# An antibody Fv on the strands, helices and loop of a PqqD family protein

The surface this antibody covers on its target, a bacterial PqqD family protein, has three parts: a group of strands, a largely hydrophobic patch between helices, and a loop carrying an exposed glutamate. All structures and statements about binding here come from computation, with no experimental measurement behind them.

Target: MNASTGQLDIKFEKNPSVVTRKVAGETILVPITKSIGNEPCLYTLDDTATFLWERLDGQRTGRDLVNELALSYEVGQEQAVTDVQAFLEQLKSVELVRSL

Starting design: VH: QVQLVQSGAEVKKPGSSVKVSCKASGGSLDKSSIGWVRQAPGQGLEWVGSVITVIDYPNYARKFQGRVTITADKSSNIAYMELTSLRFEDTAVYYCARKRPRRITVTGPDYHYGLDVWGQGTTVTVSS VL: QSALTQPPSASGSPGQSVTISCTGTYNDIGRYNAVSWYQQHAGKVPKLMIFEVSKRPSGVPDRFSGSKSGNTASLTVSGLQAEDEADYYCSSFAPGINSYVFGGGTKLTVL

Folding the sequences together gives this model.
């Protein structure tokens, strides 16, 4: 188990300024607030990203997300850690989520 | 594959308004932004503004704020740009263009920046 | 003020390489990777050649390449061909004005 991953112990929530829509079965995110590094653009999420997005509730930690991804998609624990960390870093970098 | 077809050329008097349409075919605009770019005769490209179609949310370049309205009707798959209080300097070809969304995946993102599909352009001539 | 600066013209012979510069500010070009390049043949609509500084859309030949150093982005056209003769525009998102900006354009002539 990789013990050096700080995101696994942090809780994350959706940025409240992000509008979420479902269009033809895809999840679409629209950040309304302007901030440094964010241009006004649309984001789409694939199925796995949608699964994690729906669980960003301010109560789950990165570790909770890892465990739920691994269980639901039958991926190994190590791969799930890698995937969730990359996902959370990507969302943070464009301010779609915030850490608590 | 999406194609953008714009309304026809217009000749307008100073002080009037023009409304240009941009209809998508071969795909939906629901997951896209539509940007508007103009090009005066012999000059370069100039950003006018855009609309995020799924929520009809516009952004306007500062130069055009107060004179431009950009909208989208997602049910008809059409975006519109209306420019009011026309001046001789507004004579240009007006293009609509699609900006694809950024895709976020758990295993890595595909990047889709830039204006990848362009309409044929609508010539607007402001003349007395 | 926040306009992107391109040389008005560039030229090269068939088979040579030509580089077109696009200079802005730290906030327009240097800080973020949002530079795109468009090719426009006379009387035609613009075509996206490069996005995210250096990425090519499907169907764009690999002899078109992009890069950035500091506040200057560059488009390089290698193995120059007659059909590369066109106007080339850079663009970027300028967060300070919450808008896209374009360069003034560069007329590339193939000799």
């Amino acid at each position: 188990m990789n013990a050096s991953t700080g995101q696994l112990d942090i809780k994350f929530e959706k940025n409240p300024s992000v509008v979420t829509r479902k269009v033809a079965g895809e999840t679409i995110l629209v950040p309304i607030t302007k901030s440094i590094g964010n241009e006004p653009c649309l984001y789409t999420l694939d199925d796995t990203a949608t699964f994690l997005w729906e669980r960003l509730d301010g109560q789950r930690t990165g570790r909770d997300l890892v465990n739920e991804l691994a269980l639901s998609y039958e991926v190994g624990q190590e791969q799930a850690v890698t995937d969730v960390q990359a996902f959370l870093e990507q969302l943070k970098s464009v301010e779609l989520v915030r850490s608590l | 594959q999406v194609q953008l077809v714009q309304s026809g050329a217009e000749v307008k008097k100073p002080g009037s308004s023009v409304k240009v349409s941009c209809k998508a075919s071969g795909g939906s605009l629901d997951k896209s932004s539509i940007g508007w770019v103009r090009q005066a005769p012999g000059q370069g490209l100039e950003w006018v503004g855009s609309v995020i179609t799924v929520i009809d949310y516009p952004n306007y370049a500062r130069k055009f704020q107060g004179r431009v309205t950009i909208t989208a009707d997602k049910s008809s798959n059409i975006a519109y740009m209306e420019l009011t209080s026309l001046r001789f300097e507004d004579t240009a070809v007006y293009y609509c263009a699609r900006k694809r969304p950024r895709r976020i995946t758990v295993t890595g993102p595909d990047y889709h920046y830039g204006l990848d599909v362009w309409g044929q352009g609508t010539t607007v001539t402001v003349s007395s | 003020q926040s306009a992107l600066t391109q040389p008005p013209s560039a030229s090269g012979s068939p088979g040579q390489s030509v580089t077109i510069s696009c200079t802005g500010t730290y906030n327009d070009i240097g800080r973020y990777n949002a530079v795109s390049w468009y090719q426009q043949h006379a009387g035609k609509v613009p075509k996206l050649m490069i996005f995210e500084v250096s990425k090519r859309p499907s169907g764009v030949p690999d002899r078109f390449s992009g890069s950035k150093s500091g506040n200057t982005a560059s488009l390089t056209v290698s193995g120059l061909q007659a059909e590369d003769e066109a106007d080339y525009y850079c663009s970027s998102f300028a967060p300070g004005i919450n808008s896209y900006v374009f360069g003034g354009g560069t007329k590339l002539t193939v000799l």

Numbering is sequential along each chain, with no antibody numbering scheme. Antibody residues are marked heavy or light, and unmarked residues belong to the target. Each step mutates the current lead, which at first is the starting design.

## Heavy-chain loops on the strands and helices

Step 1. Relative to the current lead, heavy V54L + I104P makes the predicted interaction much weaker. In the lead, heavy V54 in CDR-H2 rests against R21. Heavy I104 in CDR-H3 nestles among Y43, L45, F87, Q90 and L91, while its backbone hydrogen-bonds to those of T44 and D46. The variant has no reliable pose. Proline lacks an amide hydrogen and could disrupt that backbone pairing, though either mutation may contribute.

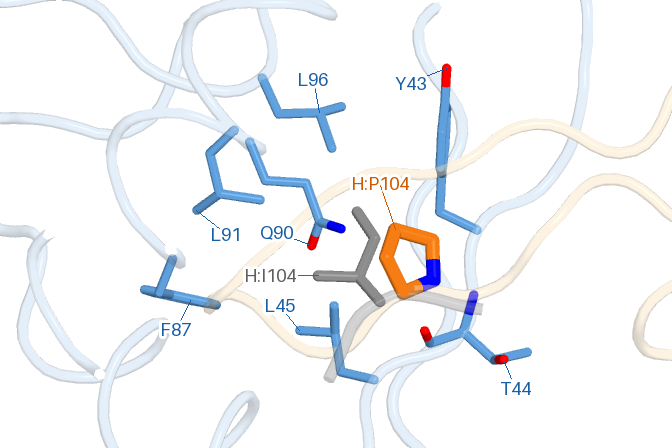
Heavy I104P laid onto the earlier pose near Y43, L45, F87 and L91, with the old side chain gray, the new one orange and the target's residues blue. In every panel, a dashed line is a polar contact in that particular model; the text goes by what most predictions agree on, which may be fewer bonds.

Step 2. The bottom line on heavy I55P + Y113R is far poorer predicted binding. Heavy I55 lies against R21 and V30 on the strands, whereas heavy Y113 in CDR-H3 has no lasting contact. The variant cannot be placed with confidence. Proline may distort CDR-H2, but the added charge is not ruled out.

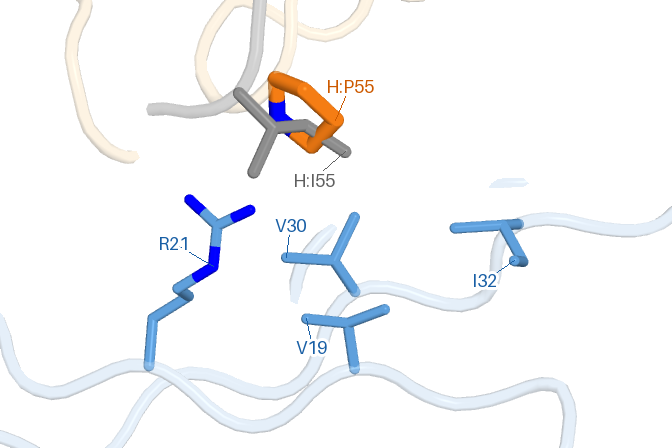
Heavy I55P beside V19, R21, V30 and I32.

Step 3. The computed binding call for heavy P101I + I104S is a large loss. Heavy P101 in CDR-H3 sits on the strand formed by L42, Y43 and T44. Isoleucine gives up proline's rigidity there, and serine is small and polar for the hydrophobic site of heavy I104. Either could explain why no dependable pose emerges.

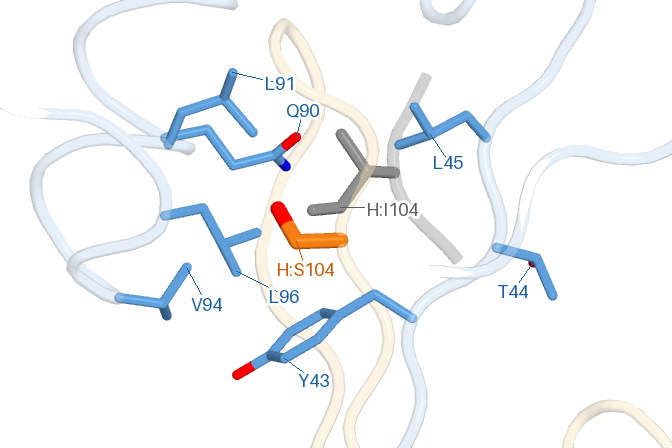
Heavy I104S laid onto the earlier pose near Y43, L45 and L91.

Step 4. With heavy I55L + Y57K, predicted binding deteriorates. Heavy L55 keeps V30 but trades R21 for V19. Heavy K57 still touches I32, as the tyrosine did, and adds a hydrogen bond to its backbone. That bond may be poor compensation for losing a ring beside a hydrophobic residue, although the shifted leucine could also be responsible.

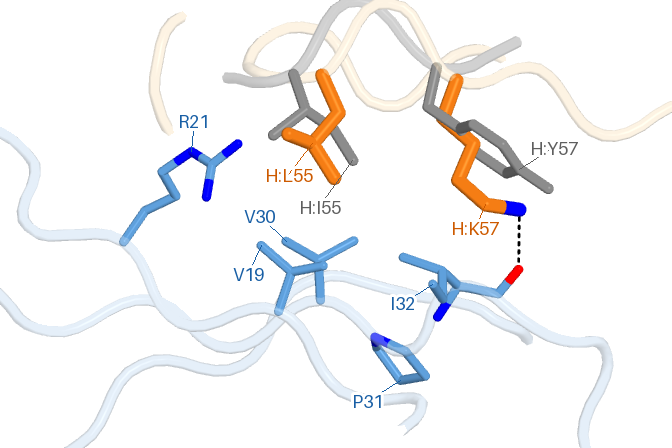
Heavy I55L + Y57K beside V19, R21, V30 and I32.

Step 5. For heavy V54F + I104V, the computed effect on binding is strongly unfavorable. Phenylalanine adds bulk where valine met R21, and heavy V104 is one carbon shorter than the isoleucine that reached the helices. The pose becomes uncertain. Both residues remain hydrophobic, which suggests that shape matters at one or both sites.

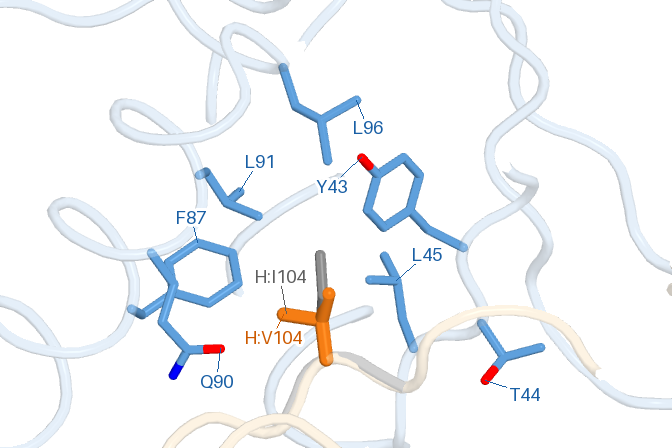
Heavy I104V beside Y43, L45, F87 and L91.

## The loop around E39 and the adjoining strand

Step 6. Against the current lead, the heavy K99Y + light Y100G variant loses on predicted affinity. Heavy K99 forms a salt bridge with E39, and light Y100 hydrogen-bonds to the same glutamate. Neither replacement keeps a steady contact. Light I97 gains a backbone hydrogen bond with N38, while light Y32 loses its bond to the G37 backbone. Depriving a carboxylate of two partners is a plausible cause.

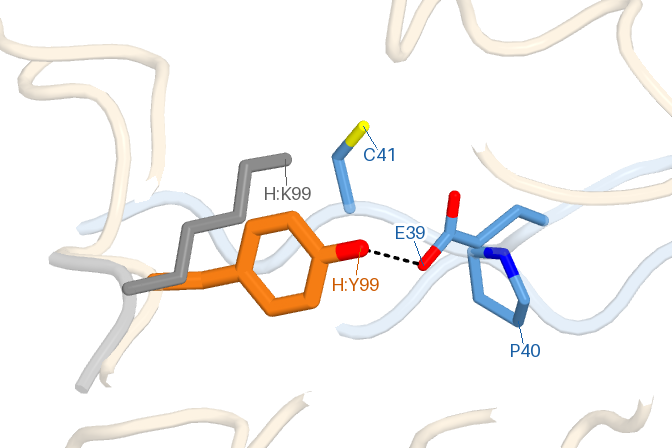
Heavy K99Y beside E39, P40 and C41.

Step 7. Heavy P101Q makes the modelled interaction much weaker. The proline's fit against L42, Y43 and T44 gives way to a complex with no trustworthy pose. This mutation acts alone, so the position itself matters. The compact ring probably both fits the strand and shapes CDR-H3 for the backbone pairing that follows it.

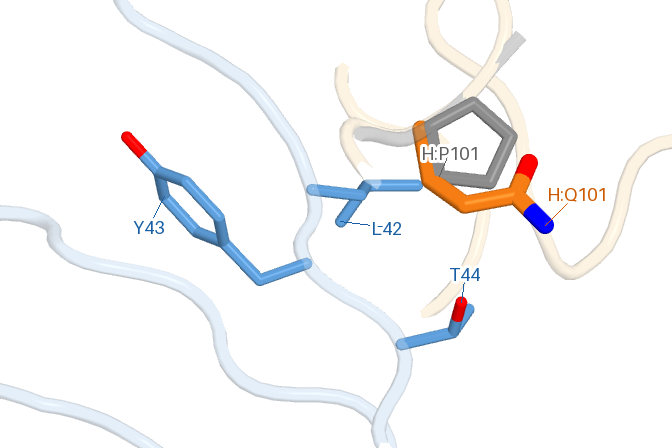
Heavy P101Q beside L42, Y43 and T44.

Step 8. For heavy T105I + light F93W, the prediction is poorer binding. Heavy position 105 exchanges its contact with D46 for a hydrogen bond from its backbone to Q90. Light W93 in CDR-L3 keeps the phenylalanine's contacts with E39 and P40 and also reaches N38. Heavy I52 picks up C41 and heavy T107 picks up D83, but light Y32 loses its bond to G37. The contacts offer no clear explanation for the decline.

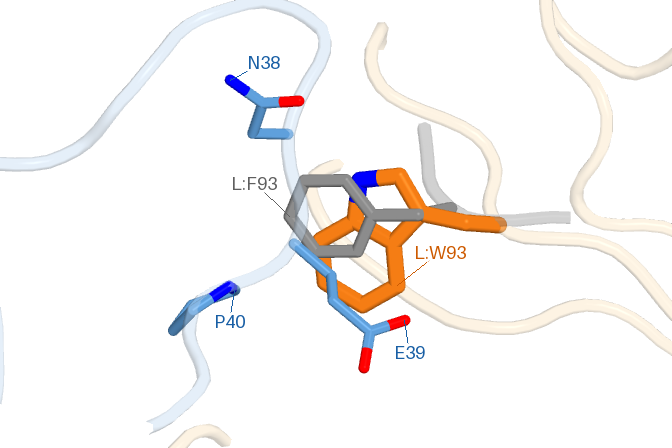
Light F93W beside N38, E39 and P40.

## CDR-H3 and the positions flanking it

Step 9. The predicted binding call for heavy S33D + I104T is a large loss. Heavy S33 in CDR-H1 only grazes L42, so aspartate brings a charge close to a hydrophobic residue. Threonine keeps isoleucine's branching but offers a hydroxyl to the site lined by L45, F87 and L91. Both are plausible mismatches, and the pose is unresolved.

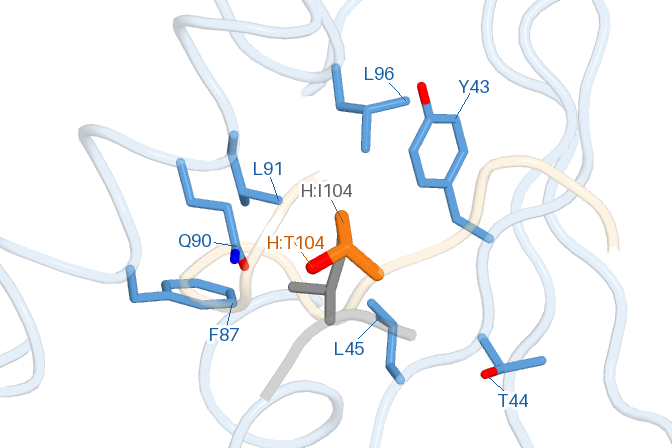
Heavy I104T laid onto the earlier pose near Y43, L45, F87 and L91.

Step 10. With heavy I104T + T105R, computed binding deteriorates. Arginine might in principle pair with D46, which heavy T105 touches, but no reliable pose supports this. Every replacement of heavy I104, whether proline, serine, valine or threonine, has accompanied a decline. That points to a need for the full isoleucine side chain, although each came with a second mutation.

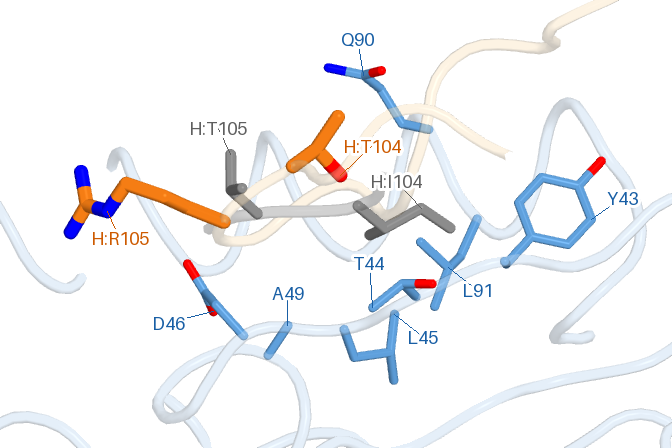
Heavy I104T + T105R beside L45, D46, Q90 and L91.

Step 11. The modelled effect of heavy Y113N on binding is neutral, and the lead is unchanged. Neither tyrosine nor asparagine holds a steady contact here, while heavy K99 gains a hydrogen bond to the P40 backbone. The ring appears dispensable, which makes proline the likelier cause in step 2, though arginine is never tested alone.

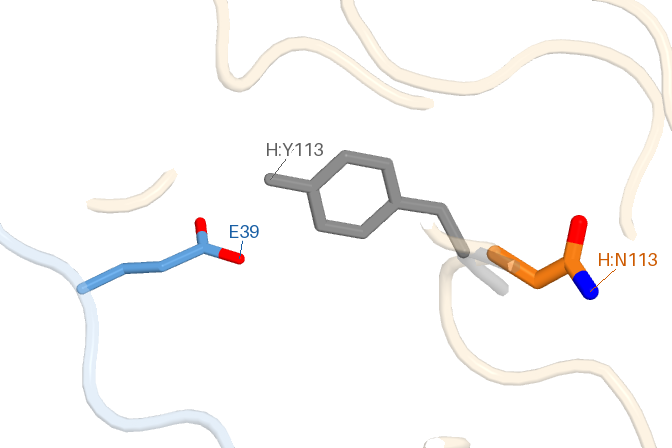
Heavy Y113N near E39.

Step 12. The heavy V54N + P101I variant loses heavily on predicted affinity. Asparagine puts a polar group where valine lay against R21, isoleucine replaces the proline on the L42–T44 strand, and no convincing pose results. The outcome agrees with the sensitivity of heavy P101 in step 7 and says little about heavy V54 alone.

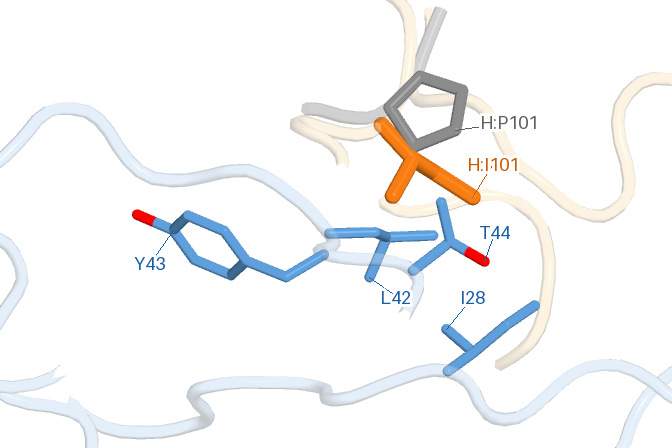
Heavy P101I beside I28, L42, Y43 and T44.

Step 13. Heavy Y57F leaves the predicted interaction neither clearly stronger nor weaker, so the tyrosine stays. Phenylalanine rests on I32 just as tyrosine does. The ring evidently supplies the contact, and the hydroxyl seems to add little.

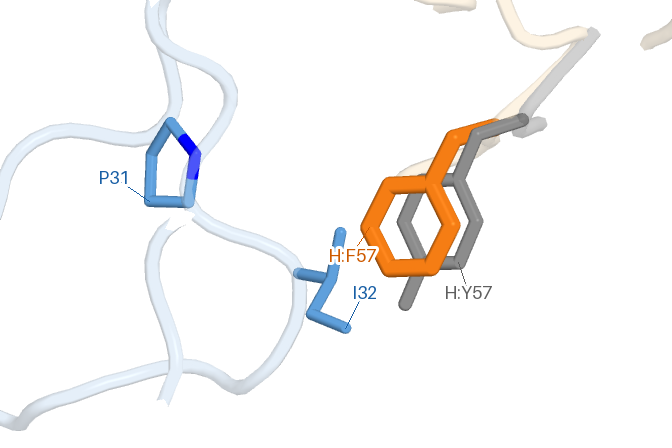
Heavy Y57F beside P31 and I32.

## Around Y43

Step 14. The bottom line on heavy R102N + light Y32R is greatly improved predicted binding, and this variant becomes the current lead. Heavy N102 retains the backbone hydrogen bonds with L42 and T44 and the contact with Y43, but no longer touches C41. Light R32 in CDR-L1 keeps the hydrogen bond to the G37 backbone without the tyrosine's close packing there.

Elsewhere, heavy I52 reaches C41 and heavy Y111 reaches V94, while heavy P101 leaves Y43 and heavy V106 leaves A49 and F87. These exchanges do not account for so large a gain. Moving a positive charge between the chains may suit the target, but neither mutation can be credited separately.

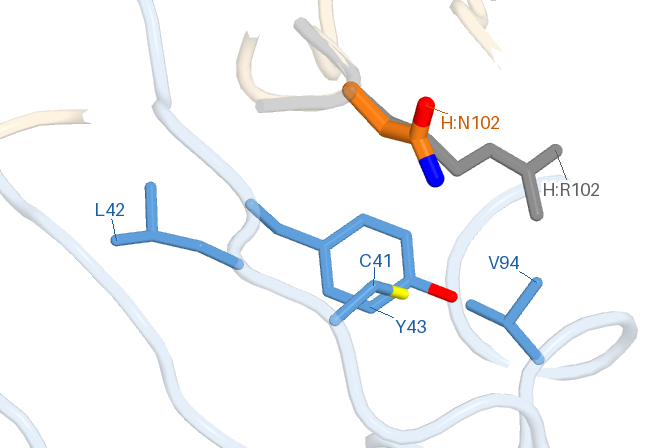
Heavy R102N beside C41, L42, Y43 and V94.

Step 15. The computed call for heavy N102W + P109I is a gain in binding, and both mutations pass into the lead. Heavy W102 preserves the backbone pairing and spreads over E39, C41 and Y43. Heavy I109 extends the proline's contact with Q90 to Y43 and V94, plausibly covering more hydrophobic surface between strand and helix. Meanwhile, heavy I104 and heavy T105 lose their contacts with Q90, and heavy Y111 leaves V94.

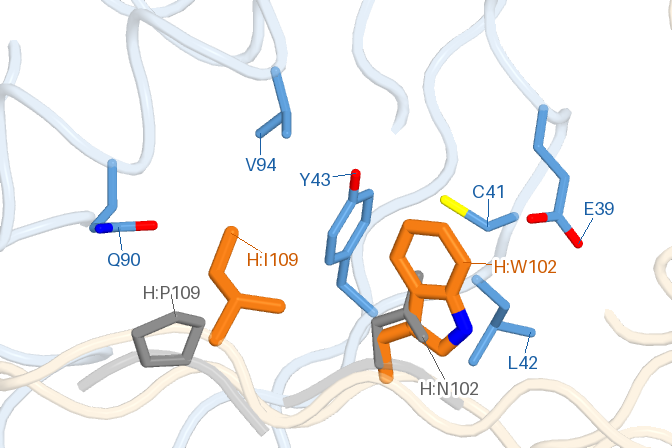
Heavy N102W + P109I beside E39, C41, Y43, Q90 and V94.

Step 16. With heavy W102N, predicted binding improves, and the variant takes over as lead. Asparagine gives up E39 and C41 but keeps Y43 and the backbone bonds, and heavy I52 gains P40. The smaller side chain may let the neighboring loop settle better. This lead differs from that of step 14 only by heavy P109I, so the isoleucine accounts for the previous gain, apparently despite the tryptophan.

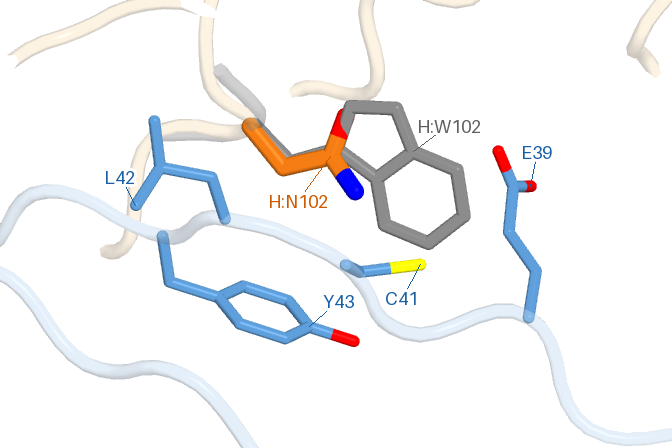
Heavy W102N beside E39, C41, L42 and Y43.

## CDR-L3 and the loop around N38

Step 17. The predicted effect of heavy T107S + light N98H on binding is neutral, and neither mutation is kept. Heavy T107 brushes Q90, and serine brushes A86 instead. Light N98 hydrogen-bonds to the backbones of N38 and E39, whereas histidine keeps only the N38 bond and leans on K34. Light Y100 gains contact with E39 as heavy I52 loses P40. These small exchanges appear to cancel.

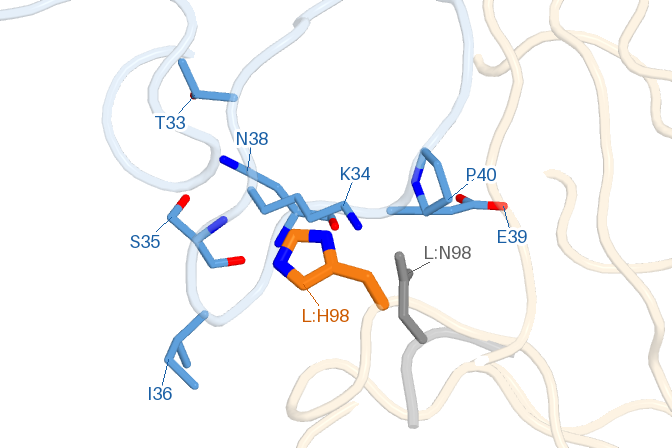
Light N98H beside K34, N38, E39 and P40.

Step 18. Against the current lead, the light S99P variant roughly ties on predicted affinity and is not carried forward. Serine has no lasting contact, and proline only skims N38. Heavy S50 gains a hydrogen bond to E39, heavy N59 touches E39, and heavy P101 regains Y43, all without evident benefit.

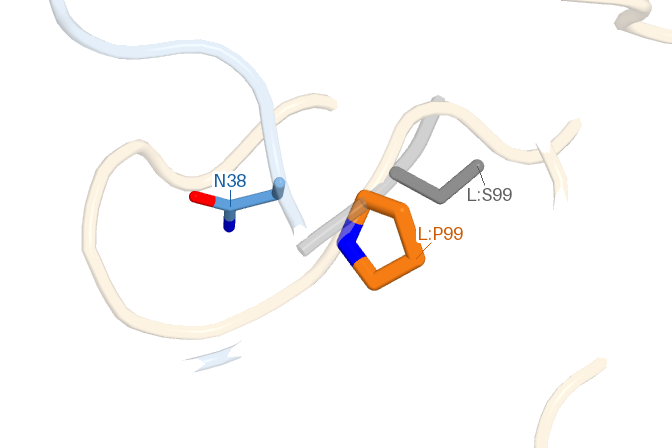
Light S99P beside N38.

## What this surface asks of a binder

The best design is the lead from step 16, carrying heavy R102N + P109I and light Y32R. It has a confidently modelled interface and is predicted to bind far better than the starting design.

Final design: VH: QVQLVQSGAEVKKPGSSVKVSCKASGGSLDKSSIGWVRQAPGQGLEWVGSVITVIDYPNYARKFQGRVTITADKSSNIAYMELTSLRFEDTAVYYCARKRPNRITVTGIDYHYGLDVWGQGTTVTVSS VL: QSALTQPPSASGSPGQSVTISCTGTYNDIGRRNAVSWYQQHAGKVPKLMIFEVSKRPSGVPDRFSGSKSGNTASLTVSGLQAEDEADYYCSSFAPGINSYVFGGGTKLTVL

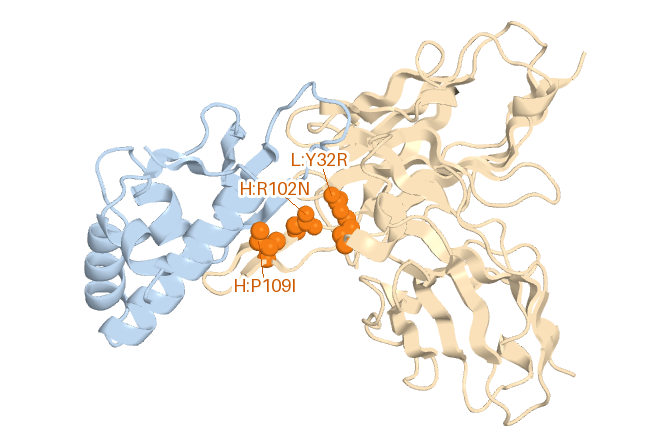
The whole final complex, with the target pale blue, the binder pale orange and the side chains that differ from the start as orange spheres.

The predictions favor a CDR-H3 that pairs its backbone with L42, T44 and D46 through heavy positions 102 and 104. Proline suits heavy 101, and the compact asparagine is preferred to tryptophan at heavy 102. Hydrophobic side chains support this pairing: heavy I104 against Y43, L45 and L91, heavy V106 against T48 and D83, and heavy I109 against Y43, Q90 and V94.

On the strands, the modelled interface uses aliphatic residues at heavy 52, 54 and 55, with salt bridges from heavy K31 and heavy R103 to E26. Either tyrosine or phenylalanine serves at heavy 57, against I32. Along the G37–E39 loop, the predictions favor hydrogen bonds to the target's backbone, as from light P95 and light N98, and keeping light R32 together with heavy N102.

The changes to avoid, by these predictions, are replacing heavy P101, shortening heavy I104 or making it polar, putting proline at heavy 55, and removing heavy K99 and light Y100 together. Only the first rests on a single mutation. Extra contacts alone are an unreliable guide, since heavy W102 touches more of the target than asparagine does yet is predicted to bind less well.